Scientist: The surface this binder covers is made of target helices, strands and loops, rich in aromatic and methionine side chains. It belongs to an AraC effector-binding domain-containing protein from Desulfovibrio.

The target sequence is: MSEFNVTIVEYPAKRLTGIKARSNMAKAQEDCPALWQRFYPNYEKVMPTAAYGVTVMINAEDFDYWAAVEDKDGRLPADLEHVDIPAGKYAVCNVPSLAKIGEAYMFVFQNWLASQQAYAYNEQSPCFELYPPHWSPEKPFEIYVAIKG

The starting 66-residue minibinder is: SDKEIMIAYAAIFRALYMARQFVEASDLPEEEKEELLKELDEMIEELEEKFEKFLEERREREEEER

Colleague: The binder's first helix lies along that surface, while its second, including positions 40 to 58, touches more lightly. Nothing here is measured in a lab: both the structures and the effect of each change are computed predictions.

Scientist: I'm weighing whether to order E4Q/A10I/Q21L/F51L. Does it bind better or worse than the start?

Colleague: Better, by prediction, so it becomes the working design. In the first helix, I10 keeps alanine's contacts with target F63 and Y65 and adds M25 and T55, plausibly filling spare hydrophobic space. Binder Q4 stays against target F109 and Y121, while binder L21 keeps target W36 and Y40 but leaves Q37. In the second helix, L51 only grazes the target, and R58 gains a salt bridge to target E61. No single substitution can take the credit.

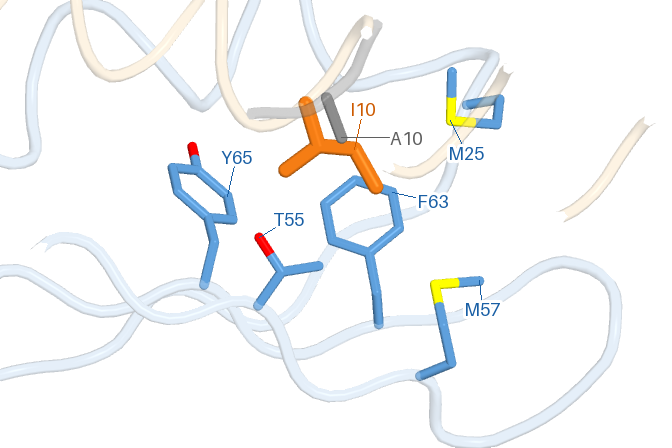
Binder A10I, with the old side chain gray, the new one orange, and target M25, T55, M57, F63 and Y65 blue. Here and below, any dashes link polar atoms that lie close in one sampled model; a bond that most other predictions lack is treated as absent in the text.

Scientist: Suppose I claim I5P/A8T/I10K/E48D beats the working design. Do you agree?

Colleague: I disagree; predicted binding is far worse, with no reliable placement of the binder. Proline may disturb the first helix where I5 meets target M106, and lysine puts a charge into I10's largely hydrophobic site. The other substitutions alter residues facing target Y105 and Q29, so the blame may be shared.

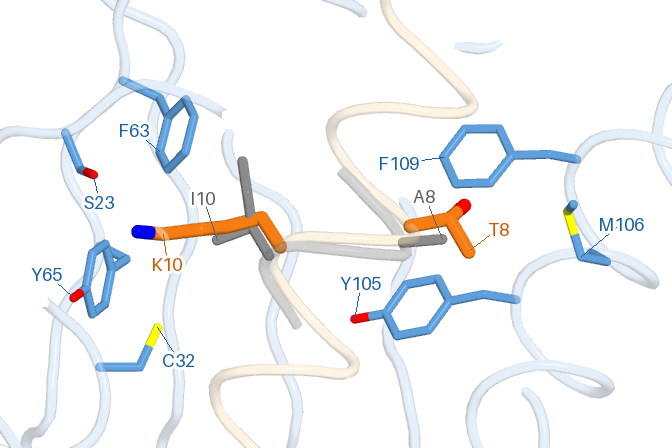
Binder I10K and A8T with target F63, Y65, Y105, M106 and F109.

Scientist: Can Q4Y/A11W/R14L/A15F out-bind the working design?

Colleague: No, it is predicted to fall far short, and its pose is uncertain. Binder A11 sits against target Y105, and binder A15 near target L98, I101 and Y131, where large rings may not fit. Leucine also cannot reproduce binder R14's hydrogen bonds or its salt bridge to target E129, though that cost isn't isolated.

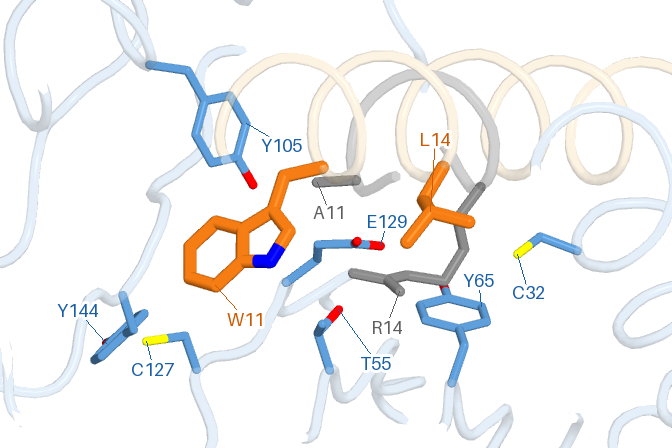
Binder R14L and A11W with target T55, Y65, Y105 and E129.

Scientist: Would you expect A8F/Y17V to help the binder engage?

Colleague: No, I'd expect it to hinder engagement badly; no dependable complex emerges. In the working design, A8 rests on target Y105, and Y17 on target C32 and P33. Phenylalanine could crowd the first site, while valine has less reach at the second and suits helices poorly.

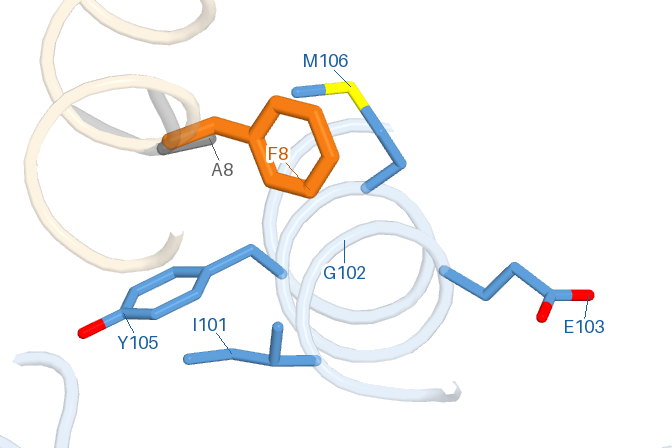
Binder A8F, laid onto the earlier design's pose, with target I101, G102, Y105 and M106.

Scientist: If I order I12Q/Y17M/L51F/R58V, do I get better or worse binding?

Colleague: Neither; it's predicted to be about the same, so the working design stands. Binder Q12 meets target I101 and G102 as isoleucine does, and binder M17 keeps target P33 but loses C32. In the second helix, F51 lies against target A28 and Q29, while V58 gives up the salt bridge to target E61. Gains and losses could be cancelling.

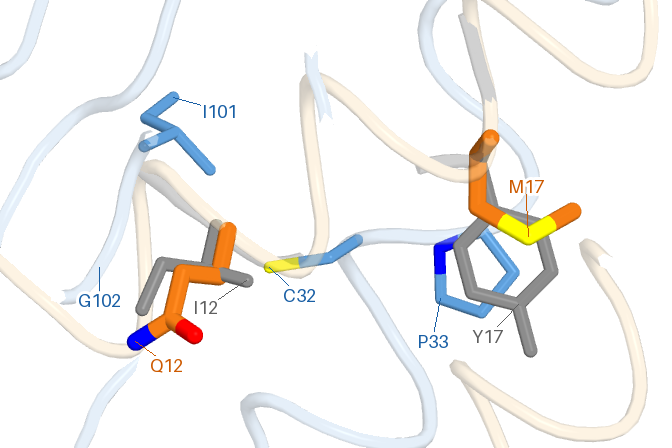
Binder I12Q and Y17M with target C32, P33, I101 and G102.

Scientist: My claim is that A11K/L16F/L21F/F22M binds better. Agree or disagree?

Colleague: Disagree; it is computed to be far worse, with no trustworthy pose. Lysine brings length and charge beside target Y105, and the new phenylalanines add bulk near target L98 and W36. Methionine removes binder F22's ring from an aromatic cluster of target W36, Y40, Y43 and W135. Any of these could hurt.

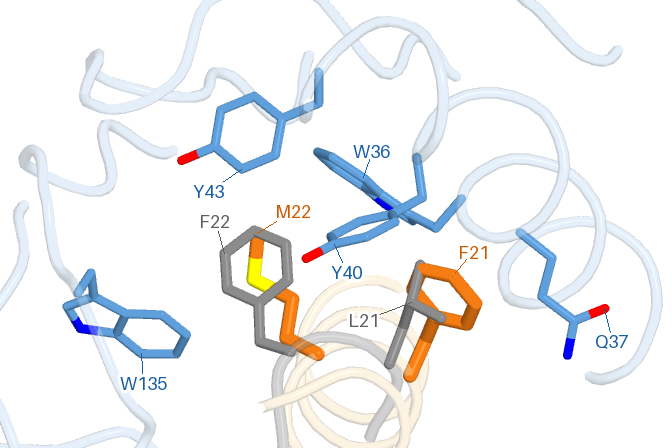
Binder F22M and L21F with target W36, Q37, Y40, Y43 and W135.

Scientist: Could Y17L/F22W outdo the working design?

Colleague: No, it falls far behind in the prediction, and its contacts can't be read reliably. Tryptophan keeps binder position 22 aromatic but may be the wrong shape for the target's cluster. The loss could also come from replacing binder Y17 beside target C32 and P33.

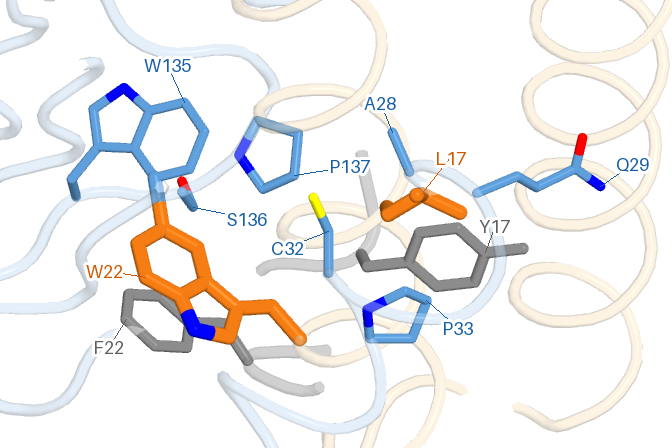
Binder F22W and Y17L with target C32, P33, W135 and P137.

Scientist: Should Q4A alone help engagement?

Colleague: No, it is predicted to hinder it, so Q4 stays. Near the start of the first helix, glutamine spans target F109 and Y121, whereas alanine reaches only F109. Binder I7 and I10 also lose target T55 and Y65, respectively. I infer that this position benefits from a side chain long enough to cover both rings.

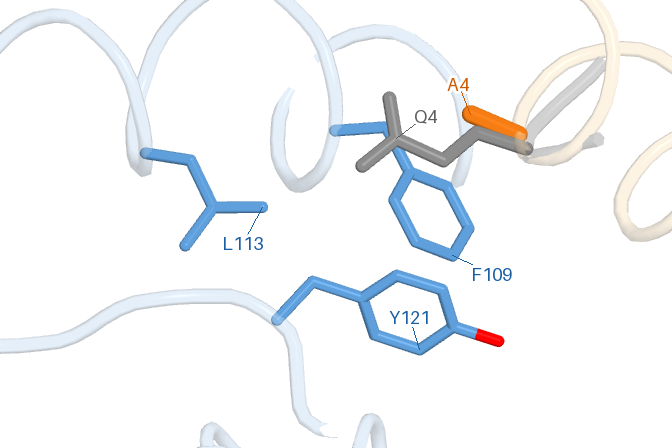
Binder Q4A with target F109, L113 and Y121.

Scientist: I'm considering I12Q by itself. Better or worse?

Colleague: Better; predicted binding improves, and Q12 joins the working design. Both side chains lie against target I101 and G102, so the contacts don't explain the gain. The earlier tie involving I12Q suggests that its companion substitutions offset the benefit.

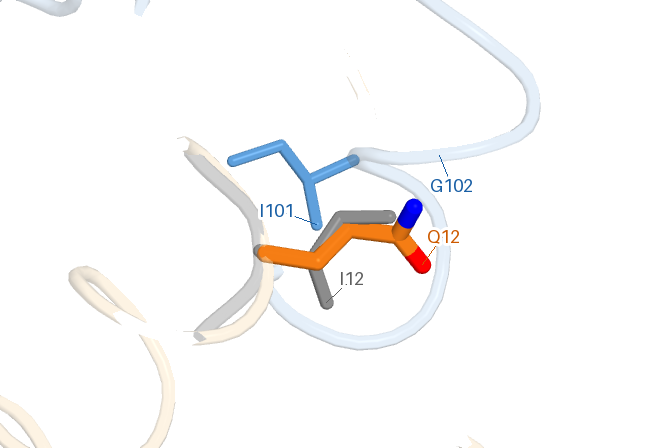
Binder I12Q with target I101 and G102.

Scientist: Say I call Q12V/F13I/A19L/L40F a better binder. Would you agree?

Colleague: No, modelled binding is far worse, without a settled pose. Binder A19 lies against target W135 and P137, and L40 in the second helix skims target L98, so enlarging either may cause crowding. Valine and isoleucine also put beta-branched side chains next to each other in the first helix, replacing the helpful Q12 and the F13 ring that meets target Q29 and C32.

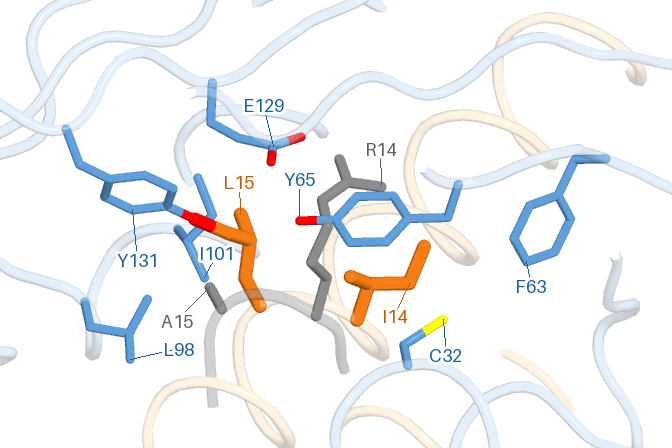
Binder R14I and A15L with target C32, Y65, L98, I101, E129 and Y131.

Scientist: And can R14I/A15L/Y17W/F22V, the mutant that comes just before that one, out-bind the same working design?

Colleague: No, it too is predicted to fall far short, with no credible placement, and neither mutant is kept. It removes binder R14's polar contacts, enlarges A15 near target L98, I101 and Y131, puts a larger ring beside target P33, and takes F22's ring out of the target's aromatic cluster. These effects can't be separated.

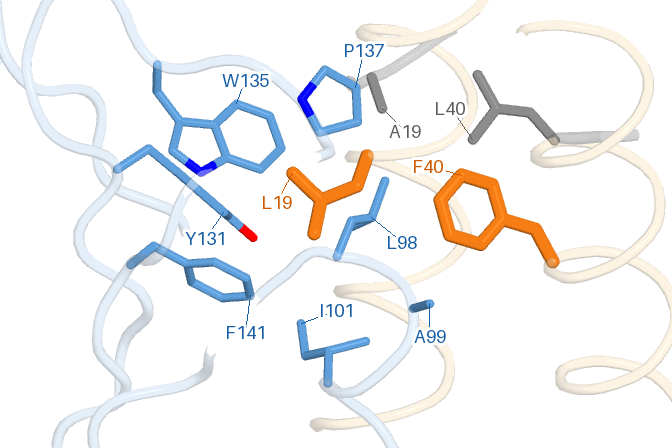
Binder A19L and L40F with target L98, A99, W135 and P137.

Scientist: Do you expect K3L/A8L/L21F/L40F to help?

Colleague: No, predicted engagement drops sharply, and the pose is unresolved. Leucine cannot form binder K3's salt bridge to target E123, and the other substitutions add bulk near target Y105, W36 and L98. Binder A8 is again enlarged in a mutant that fares badly, which suggests tight space without proving it.

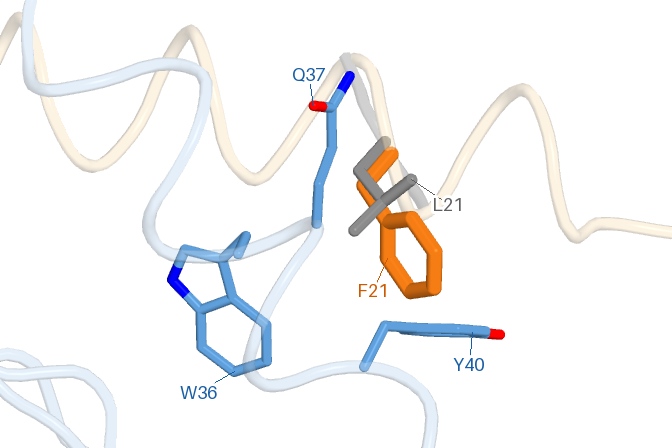
Binder L21F, laid onto the earlier design's pose, with target W36, Q37 and Y40.

Scientist: Would ordering Q12T/M18Q get me a better or worse binder?

Colleague: Neither; predicted binding is about level, and it isn't carried forward. Binder M18 nestles among target W36, Y131 and W135, while Q18 keeps W36 and hydrogen-bonds to target Y65 and Y131. The pose shifts, with binder T12 meeting target G102, Y105 and M106. Bonds to the tyrosines may compensate for lost hydrophobic contact.

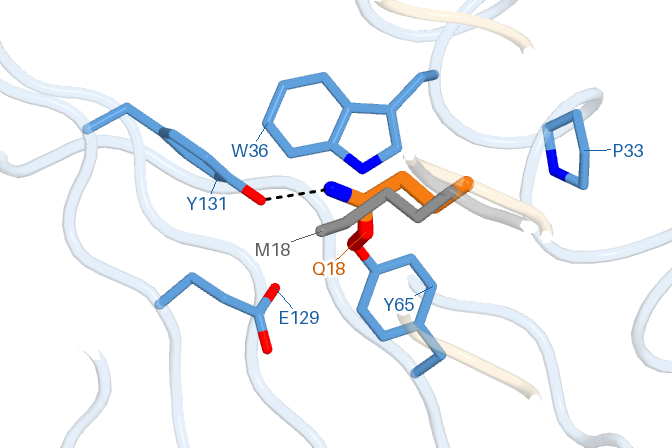
Binder M18Q, with the old binder laid onto the new pose, beside target W36, Y65 and Y131.

Scientist: I propose that M18L/E48Y binds better. Agree?

Colleague: I disagree; it is predicted to bind worse. Binder L18 touches the same target aromatics as methionine, and Y48 in the second helix still meets target Q29. However, binder F22 loses target W36, and binder R14 moves from target L35 to W36. Branched leucine may fit less comfortably than flexible methionine, but Y48 could also be responsible.

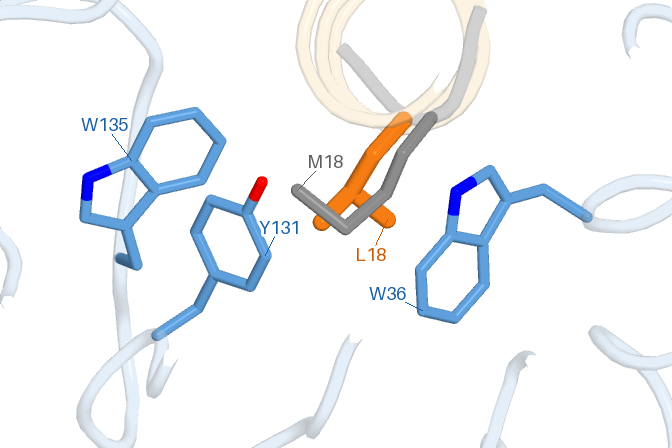
Binder M18L with target W36, Y131 and W135.

Scientist: Can K3M beat the working design?

Colleague: No, the prediction is a tie, so K3 stays. Methionine keeps the contact with target M57 but loses the salt bridge to E123, while binder L21 picks up target Q37. That charge pair appears dispensable.

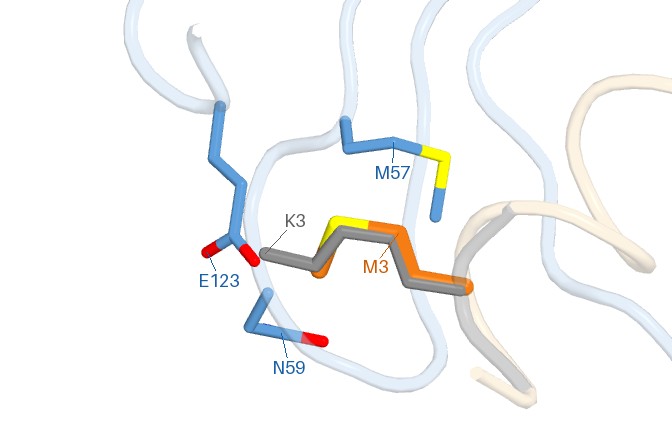
Binder K3M with target M57, N59 and E123.

Scientist: Would K3Y/Q4F help it engage?

Colleague: No, modelled engagement seems unaffected, and the working design is unchanged. Binder Y3 lies on target M57 and Y121 without the salt bridge, and binder F4 covers target F109 and Y121 as glutamine does. This fits the idea that reach matters more than polarity at position 4.

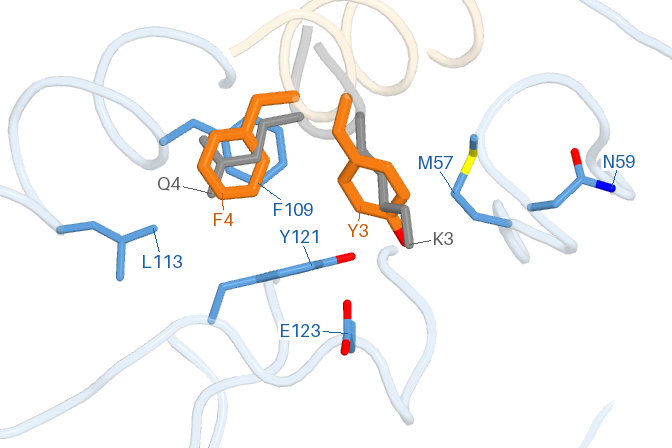
Binder Q4F and K3Y with target M57, F109, Y121 and E123.

Scientist: I'm deciding about Y17E. Does it bind better or worse?

Colleague: About the same, by prediction, so Y17 remains. Glutamate trades tyrosine's contacts with target C32 and P33 for A34, L35 and W36, hydrogen-bonding to the backbone of the last two. A carboxylate suits backbone amides, but losses elsewhere may offset that, including binder I10's contact with target M25.

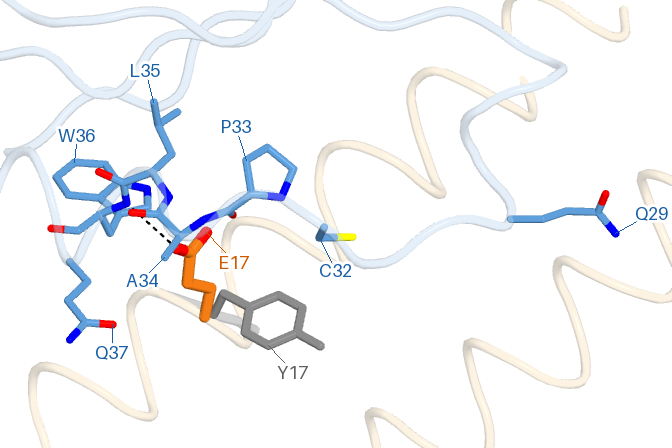
Binder Y17E with target C32, P33, A34, L35 and W36.

Scientist: Here's a claim: I7R/M18F/L21V/F22N is the better binder. Your view?

Colleague: I disagree; computed binding is worse. Binder R7 loses isoleucine's contact with target F109 but hydrogen-bonds to Y121 and the backbone of E123 and S125. Binder F18 adds target Y43 and A51, and binder V21 adds target Q37. Binder N22, though, exchanges the whole aromatic cluster for hydrogen bonding to target Y40. The new polar bonds may not repay the lost hydrophobic burial.

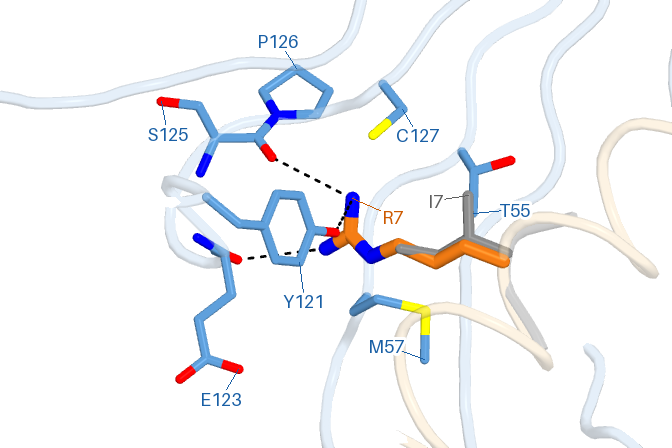
Binder I7R with target M57, Y121, E123, S125 and C127.

Scientist: Can R14N/E48K out-bind the working design?

Colleague: Yes, it is predicted to, and both substitutions are kept. Binder R14 hydrogen-bonds to target T55 and the backbone of G53 and V54, and forms a salt bridge with E129. Asparagine gives all that up and rests against target C32 and Y65, while binder K48 still meets target Q29. The contacts offer no clear reason for the gain. Burying arginine might cost more than its bonds return, but neither substitution is tested alone.

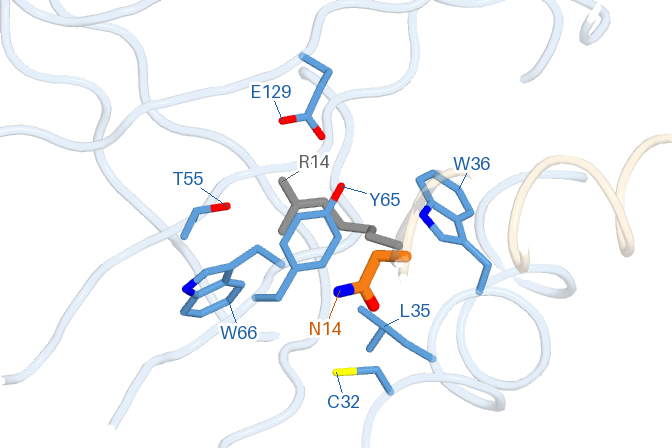
Binder R14N with target C32, L35, T55, Y65 and E129.

Scientist: Which design comes out best overall?

Colleague: The one carrying E4Q/A10I/I12Q/R14N/Q21L/E48K/F51L, predicted to bind far better than the start, with a confidently modelled interface.

Its sequence is: SDKQIMIAYIAQFNALYMARLFVEASDLPEEEKEELLKELDEMIEELKEKLEKFLEERREREEEER

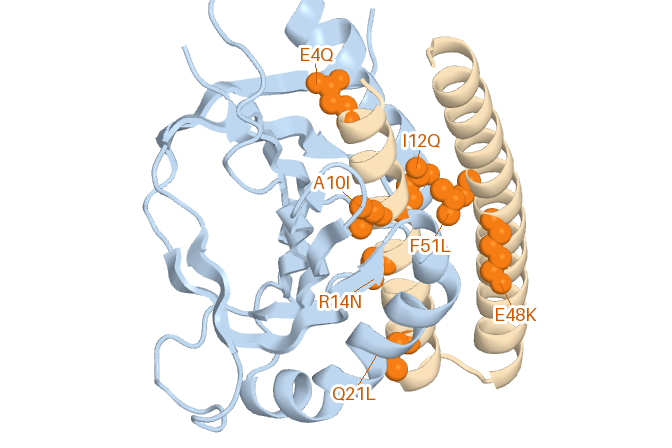
The whole final complex, with the target pale blue, the binder pale orange, and side chains that differ from the start as orange spheres.

Scientist: So what does this target want from a binder?

Colleague: The predictions favor a largely hydrophobic first helix carrying the interface: I7 against target M57 and F109, I10 against target F63 and Y65, and M18, L21 and F22 among the aromatics around target W36. They favor glutamine at binder position 12, and enough length at position 4 to span target F109 and Y121. Binder N14 and K48 are favored as a pair, with the second helix adding contacts at target M25, Q29 and E61. Binder positions 3 and 17 tolerate some quite different side chains.

They argue against shortening binder position 4 to alanine. They also discourage enlarging binder A8, A11, A15 or A19, putting a charge at position 10 or proline in the first helix, and replacing F22, though those warnings come from combined substitutions. Overall, they appear to favor a close fit over extra hydrogen bonds or salt bridges.